# Mutating a helical minibinder against a pentapeptide repeat protein

The starting design was an 80-residue minibinder that lay across the strands and adjoining loops of a pentapeptide repeat protein from Streptosporangiaceae. All structures and binding effects described here were computed, and none was tested by experiment.

Target sequence: MSKSRYRTSGPDRKEDLAAISGRAEITNARVHKFFVAVAFDRQNLASVTGNELFFRRCSFIESDLRLATLDGCSFIRCDFEGVNLRGASLRHAGFAGCSFRDADLRDADLTGVRITFAGSRNDPNRKASSLLGAMLDRAVLTDAEIEAEAWPMP

Starting binder: MIDFEEVLKGHGKPLDEIKKRLKEIYKKEKKKIAESNKPITEEQLEDLQDFFVIAFAIFRSEGLTEDKIYDILDEIDKND

Predicted starting complex, target first:
């Protein structure tokens, strides 16, 4: 199986992302709306509500998502570098191959969250998520599944 | 490539129909890639990888336990 030259999260990836007004698009999205290759970077998305939405290859770099409700959403290969998710509700959300580099997750509700690979567990080239530099003080991690590779080394 | 809108149409269907549909979608794409006689592209690889993430989410929304979901996904990924 060939090795990928693209790492799909963090600053090494290059791709054209469509920039849109995230608050309106997320708030008005129907259940299971699928966002692909959209930039939600550096936007005020505080307290936005979107339930059971799908985001693939999207970016939320340095966006304000404080107190957002994104329960049950699925994020695949998304970039959350520097995002502010403080106090957000992410219950039962899934993050596969996502970067949380320097993200603020303090006081977030991560009950039942999955932070895992993009790819099957048998795939030697699966894409890991990263919590490098993420702040998690007082986050609720009841029933969370976070793959060991996501955690930074102590 | 994989049509993820078609993948998502599995929500709410009987479990056996979801499994059959997802397996057909995955195997069809793998066969198409194999028959092209070209090296797999990064985008094709990512599609195959992301398929399993979305399939997991569908089965989880249907109430299956994670162990059961992994067993199903392993069967779909199995290459005979």
């Amino acid at each position: 199986m060939s090795k990928s030259r693209y790492r799909t999260s963090g600053p090494d990836r290059k791709e054209d992302l469509a920039a849109i007004s995230g608050r309106a698009e997320i708030t008005n999205a129907r259940v299971h709306k699928f966002f692909v290759a959209v930039a939600f970077d550096r936007q005020n998305l505080a307290s936005v509500t979107g339930n059971e939405l799908f985001f693939r290859r999207c970016s939320f770099i340095e966006s304000d998502l404080r107190l957002a409700t994104l329960d049950g959403c699925s994020f695949i290969r998304c970039d959350f570098e520097g995002v502010n998710l403080r106090g957000a509700s992410l219950r039962h959300a899934g993050f596969a191959g996502c970067s949380f580099r320097d993200a603020d997750l303090r006081d977030a509700d991560l009950t039942g969250v999955r932070i895992t690979f993009a790819g099957s567990r048998n795939d030697p080239n699966r894409k890991a998520s990263s919590l490098l530099g993420a702040m998690l003080d007082r986050a609720v991690l009841t029933d969370a599944e976070i793959e060991a590779e996501a955690w930074p080394m102590p | 490539m994989i049509d993820f809108e078609e993948v998502l149409k599995g929500h709410g269907k009987p479990l056996d129909e979801i499994k059959k549909r997802l397996k057909e979608i995955y195997k069809k794409e793998k066969k198409k890639i194999a028959e092209s006689n070209k090296p797999i592209t990064e985008e094709q690889l990512e599609d195959l990888q992301d398929f399993f993430v979305i399939a997991f989410a569908i089965f989880r929304s249907e109430g299956l336990t994670e162990d059961k979901i992994y067993d199903i996904l392993d069967e779909i990924d199995k290459n005979d």

Helix 3 of the binder ran through the interface, setting Val53, Ile54 and Ala57 against a hydrophobic patch that included target Phe34, Phe54 and Ile76. Its acidic residues paired with target arginines, while its Gln49 reached the target loop around Gly119. Helix 1 covered the same phenylalanines, and helix 4 met target Arg114 and Ser120 through Asn122. Each variant was compared with its parent, the best binder up to that point.

## Gln for Phe4, Trp for Glu46

Glutamine in place of Phe4, with tryptophan in place of Glu46, was predicted to diminish binding greatly. Phe4 had rested against target Phe34 and Arg56, and Glu46 had formed salt bridges with target Arg13 and Arg77. The variant could not be placed reliably, and either loss might have been responsible.

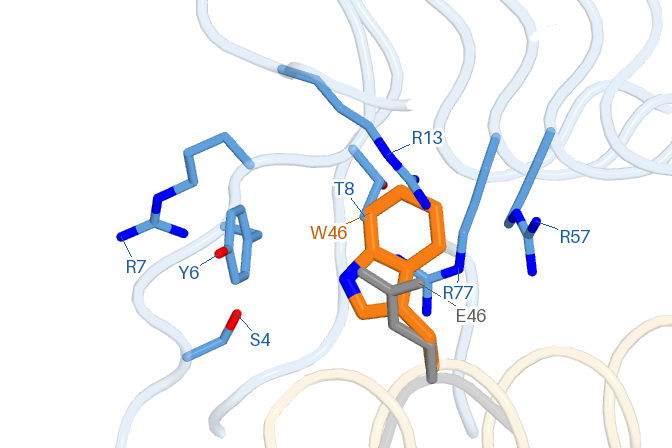
Tryptophan (new, orange) in place of Glu46 (old, gray), overlaid on the parent's pose, with target residues (blue) including Arg13, Arg57 and Arg77. Throughout, dashed lines are the polar contacts of just the one model drawn; the text counts only contacts that most of the models share.

## Thr for Asp50, Val for Asp74

Threonine in place of Asp50 and valine in place of Asp74 were together predicted to be strongly deleterious. Asp50 had paired with target Arg56 and Arg77, and Asp74 with target Arg121. No dependable binding arrangement emerged, plausibly because neutral side chains could not replace these salt bridges.

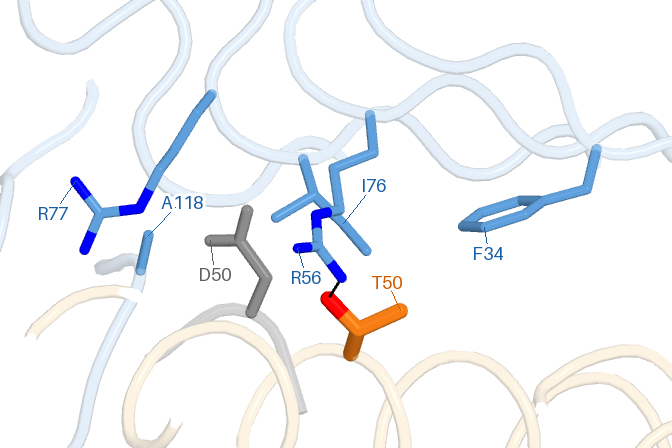
Threonine in place of Asp50, near target Arg56, Ile76 and Arg77.

## Pro for Ala57

Proline in place of Ala57 was predicted to diminish binding sharply. Alanine had touched target Phe54, whereas the variant's placement was uncertain. Proline lacks the amide hydrogen needed for helical hydrogen bonding and may have distorted helix 3.

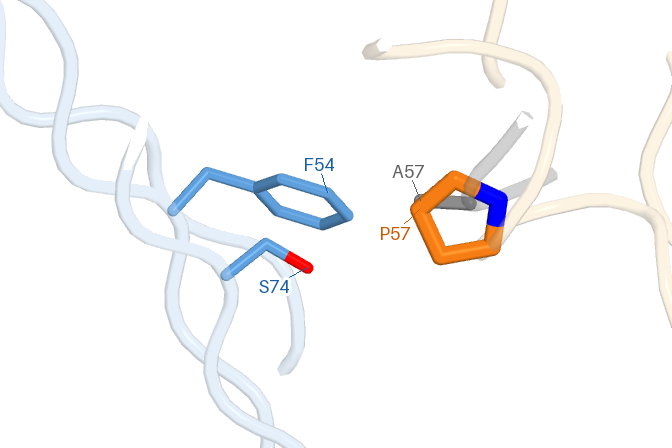
Proline in place of Ala57, beside target Phe54 and Ser74.

## Arg for Gln49

Arginine in place of Gln49 was predicted to be highly deleterious. Glutamine had hydrogen-bonded to target Arg77, Asp123 and the Asn125 backbone, and its own backbone had bonded to that of target Gly119. Arginine traded this network for a salt bridge to Asp123, and binder Asp50, Phe52 and Val53 lost some packing. The charge pair apparently could not make up for glutamine's fit.

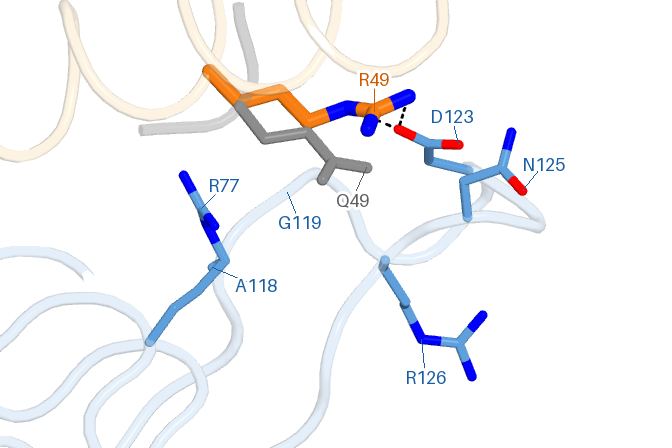
Arginine in place of Gln49, among target Arg77, Gly119, Asp123 and Asn125.

## Glu for Asp77

Glutamate in place of Asp77 was predicted to boost binding. It kept aspartate's hydrogen bond to target Ser120 and also bonded to Asn122, probably because the extra methylene extended its reach. This variant became the parent.

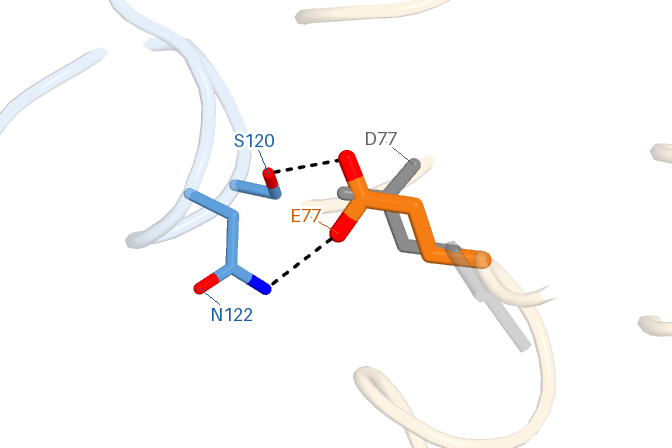
Glutamate in place of Asp77, with target Ser120 and Asn122.

## Lys for Gln49, Asp for Glu77

Combining lysine in place of Gln49 with aspartate in place of Glu77 was predicted to diminish binding greatly. Lysine paired with target Asp123 and still bonded to the Asn125 backbone, but lost the hydrogen bonds to target Arg77 and Gly119. The shortened residue 77 made no lasting contact, so both mutations may have contributed.

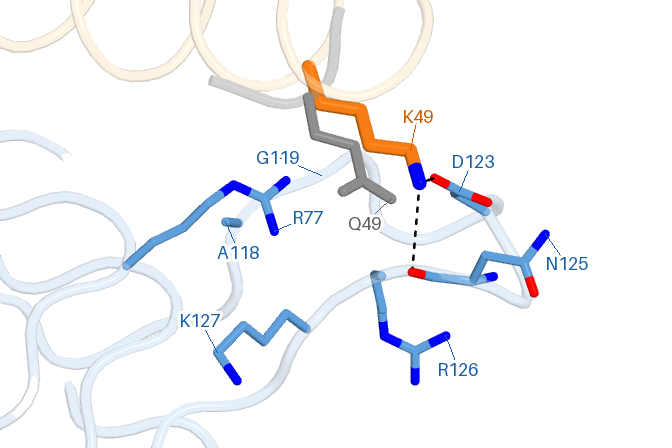
Lysine in place of Gln49, near target Arg77, Gly119, Asp123 and Asn125.

## Asp for Glu5 and Gln49

Aspartate in place of both Glu5 and Gln49 was predicted to be severely deleterious. Residue 5 went from grazing target Arg30 to forming a salt bridge with it. Asp49, however, lost glutamine's hydrogen bonds and brought a negative charge near target Asp123, making it the likelier cause, although it was not tested alone.

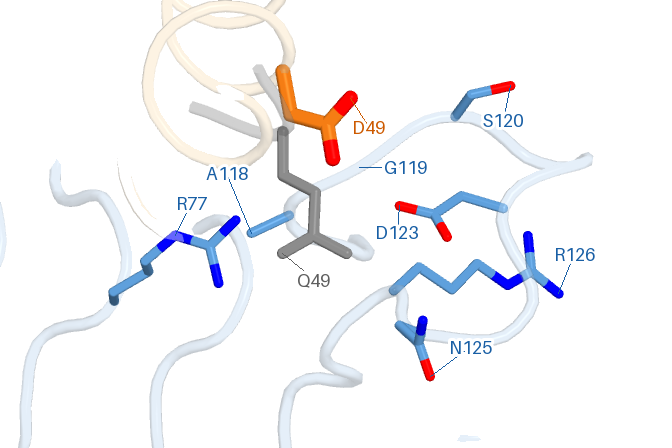
Aspartate in place of Gln49, near target Arg77, Gly119 and Asp123.

## Phe for His11, Glu for Phe56

Phenylalanine in place of His11, with glutamate in place of Phe56, was predicted to be beneficial. Phe11, in a binder loop, kept histidine's contact with target His32 and also reached target Phe54. On helix 3, Glu56 replaced packing against target Arg114 with a salt bridge. Either could explain the gain, and both were carried forward in the new parent.

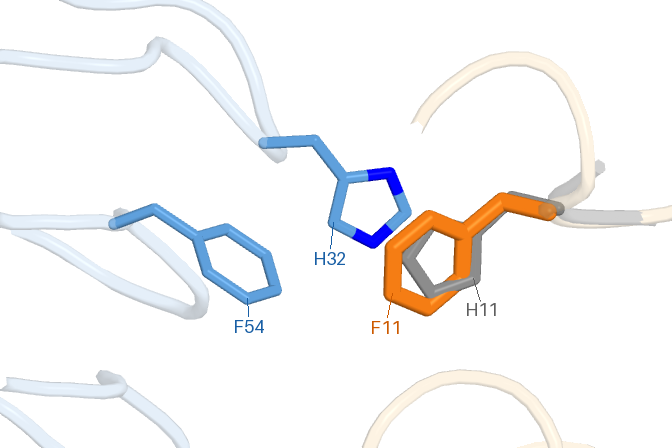
Phenylalanine in place of His11, beside target His32 and Phe54.

## Lys for Glu42

Lysine in place of Glu42 was predicted to be roughly neutral. Neither side chain engaged the target consistently from this helix 3 position, which probably explained why charge reversal was tolerated. The parent was retained.

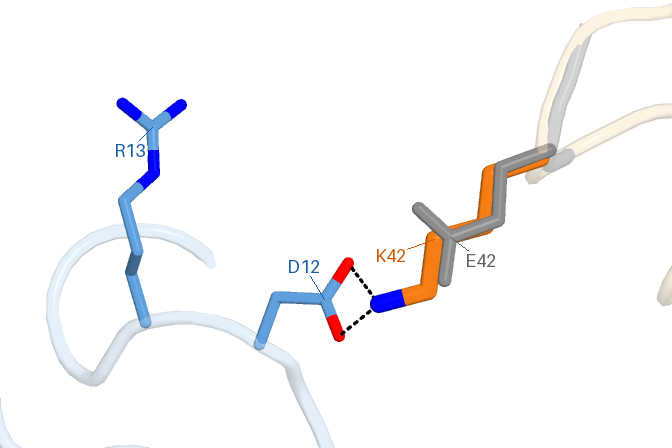
Lysine in place of Glu42, with target Asp12 and Arg13.

## Gln for Glu43, Phe for Gln49

Glutamine in place of Glu43 and phenylalanine in place of Gln49 were jointly predicted to diminish binding sharply. The variant had no trustworthy placement. Glu43 had only brushed target Arg57, so the loss of Gln49's side-chain hydrogen bonds seemed the more probable cause.

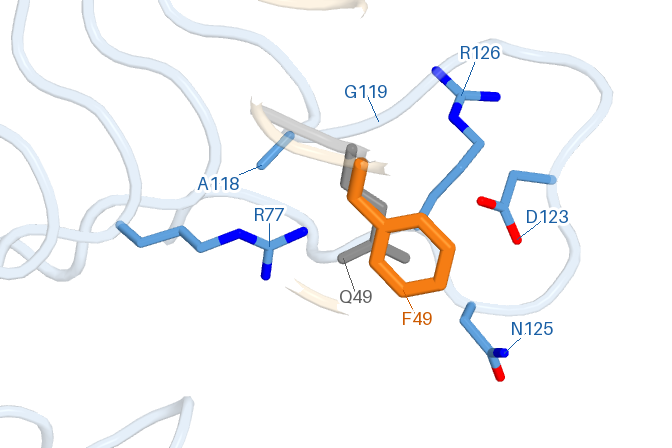
Phenylalanine in place of Gln49, with target Arg77, Gly119 and Asp123.

## Lys for Phe11

Lysine in place of Phe11 was predicted to be deleterious. Contact with target His32 survived, but both residue 11 and binder Ala57 lost their packing against target Phe54. A flexible, charged chain presumably covered this aromatic surface less well than a phenyl ring.

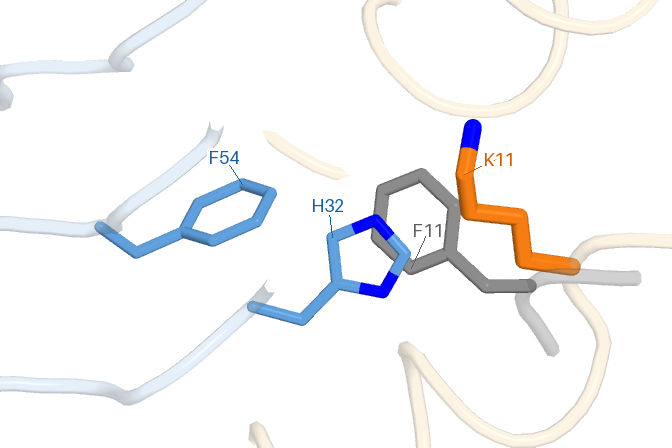
Lysine in place of Phe11, near target His32 and Phe54.

## Ala for Ile54, Asp for Glu77

Alanine in place of Ile54, alongside aspartate in place of Glu77, was predicted to diminish binding. Isoleucine had nestled among target Phe34, Phe54 and Ile76, whereas alanine merely grazed the latter pair. Asp77 lost the hydrogen bonds to target Ser120 and Asn122, and binder Gln49 lost its backbone bond to target Gly119. Since aspartate had already compared unfavorably at position 77, alanine's share was unclear.

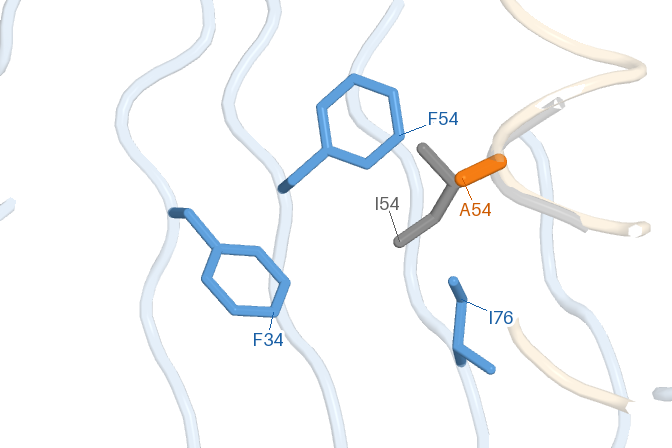
Alanine in place of Ile54, facing target Phe34, Phe54 and Ile76.

## Asp for Phe11

Aspartate in place of Phe11 was predicted to be strongly deleterious. It held on to neither target His32 nor Phe54, and binder Ile54 also lost its packing against that phenylalanine. A short, charged side chain seemed especially ill suited to this surface.

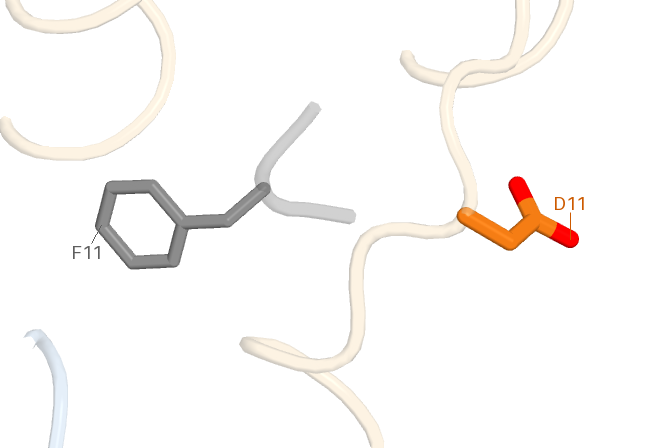
Aspartate in place of Phe11, with the parent overlaid on the variant's pose and no target residue near enough to draw.

## Asp for Glu46, Glu for Tyr70

Together, aspartate in place of Glu46 and glutamate in place of Tyr70 were predicted to diminish binding. Residue 46 kept its salt bridge to target Arg77 but switched its other partner from Arg57 to Arg13. On helix 4, Glu70 preserved tyrosine's packing against target Arg121 and added a salt bridge. These contacts did not readily explain the decline.

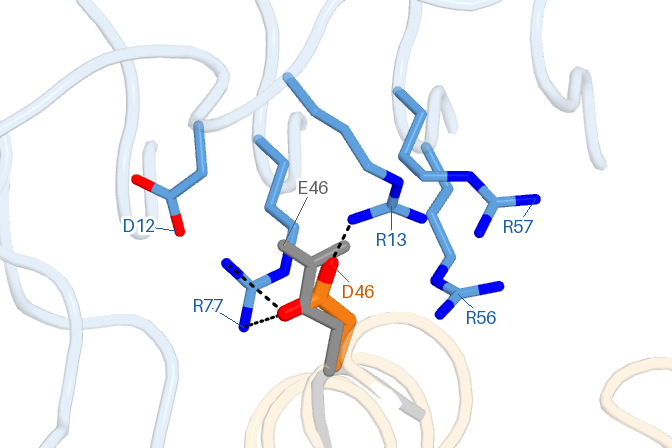
Aspartate in place of Glu46, among target Arg13, Arg57 and Arg77.

## Asp for Glu46 alone

By itself, aspartate in place of Glu46 was predicted to be deleterious. It retained target Arg77, lost Arg57 and lay near the like charge of target Asp12. Both Asp46 variants lacked the Arg57 bridge, suggesting that glutamate's length mattered.

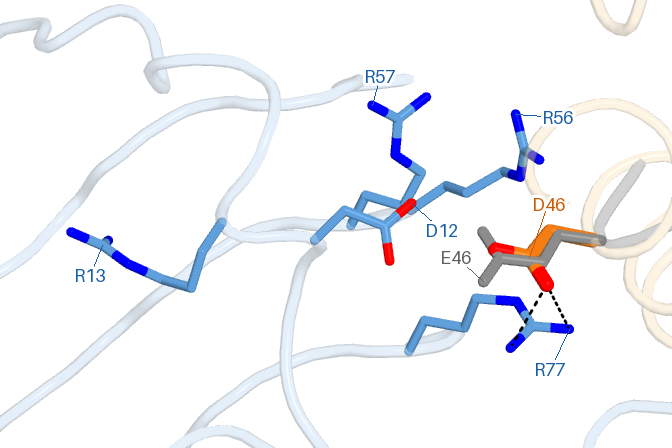
Aspartate in place of Glu46, near target Asp12, Arg57 and Arg77.

## Lys for Phe11, Ala for Ile54

Lysine in place of Phe11, with alanine in place of Ile54, was predicted to diminish binding greatly. Lys11 gave up target Phe54 and paired with Glu52, while Ala54 made no persistent contact. Binder Gln49 and Glu77 also lost some hydrogen bonds. The penalty exceeded that of Lys11 alone, implying that isoleucine's bulk helped seat the binder.

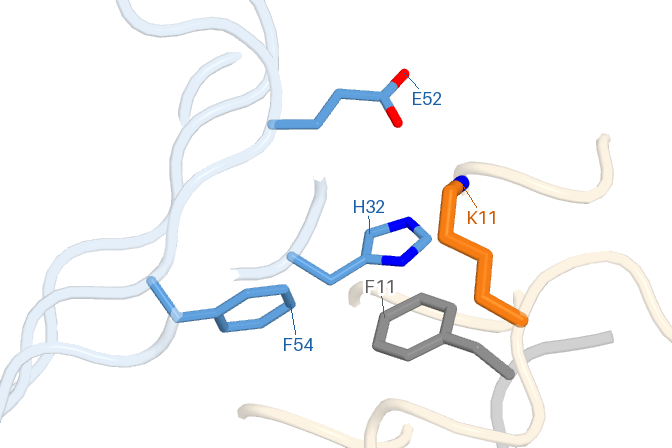
Lysine in place of Phe11, with target His32, Glu52 and Phe54.

## Gln for Phe11

Glutamine in place of Phe11 was predicted to be deleterious. It hydrogen-bonded to target His32, and binder Glu5 gained packing against target Phe34, but neither residue 11 nor binder Ala57 still rested on target Phe54. As with lysine and aspartate, uncovering that ring appeared costly.

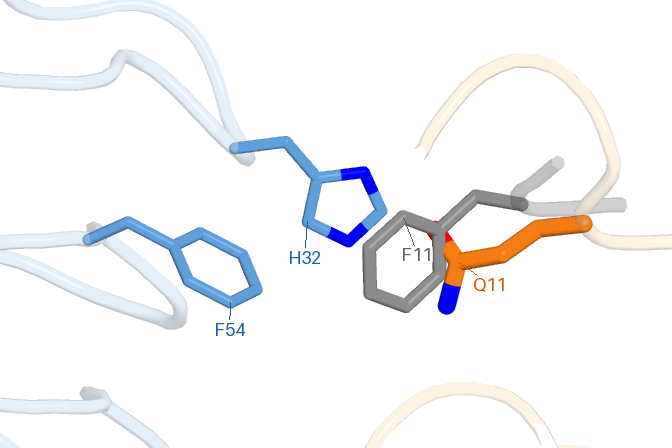
Glutamine in place of Phe11, beside target His32 and Phe54.

## The resulting design

The best design carried phenylalanine in place of His11, glutamate in place of Phe56 and glutamate in place of Asp77. Together these were predicted to boost binding greatly over the start, and the interface was modeled with confidence.

Final binder: MIDFEEVLKGFGKPLDEIKKRLKEIYKKEKKKIAESNKPITEEQLEDLQDFFVIAEAIFRSEGLTEDKIYDILDEIEKND

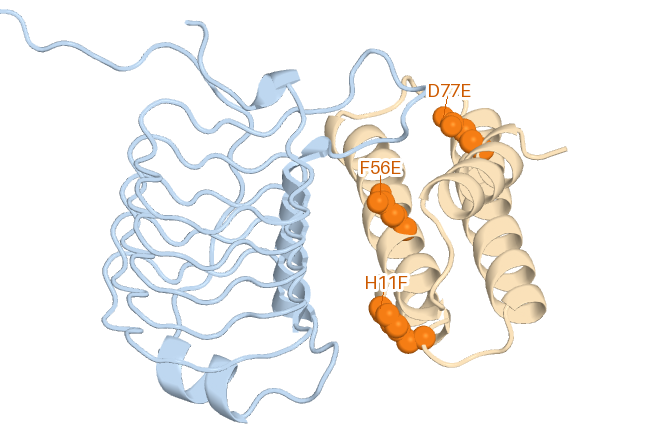
The final complex, with the target pale blue, the binder pale orange and the mutated side chains as orange spheres.

## What the target wants from a binder

The predictions favored hydrophobic cover for the target's strands around Phe34, Phe54 and Ile76, supplied by binder Phe4, Leu8, Phe11, Val53, Ile54 and Ala57. The evidence was clearest for a phenyl ring at position 11 and a bulky nonpolar side chain at 54.

Around this patch, they favored acidic residues facing the target's arginines: glutamate at binder position 46, aspartate at 47, 50 and 74, and glutamate at 56, although only position 46 was tested alone. The target loop from Gly119 to Asn125 was best served by hydrogen bonds from binder Gln49 and Glu77.

The models argued against replacing Gln49 with charged or aromatic residues, shortening Glu46 or Glu77, putting polar side chains at position 11, removing the charges at 50 and 74 together, or introducing proline at 57 in the central helix.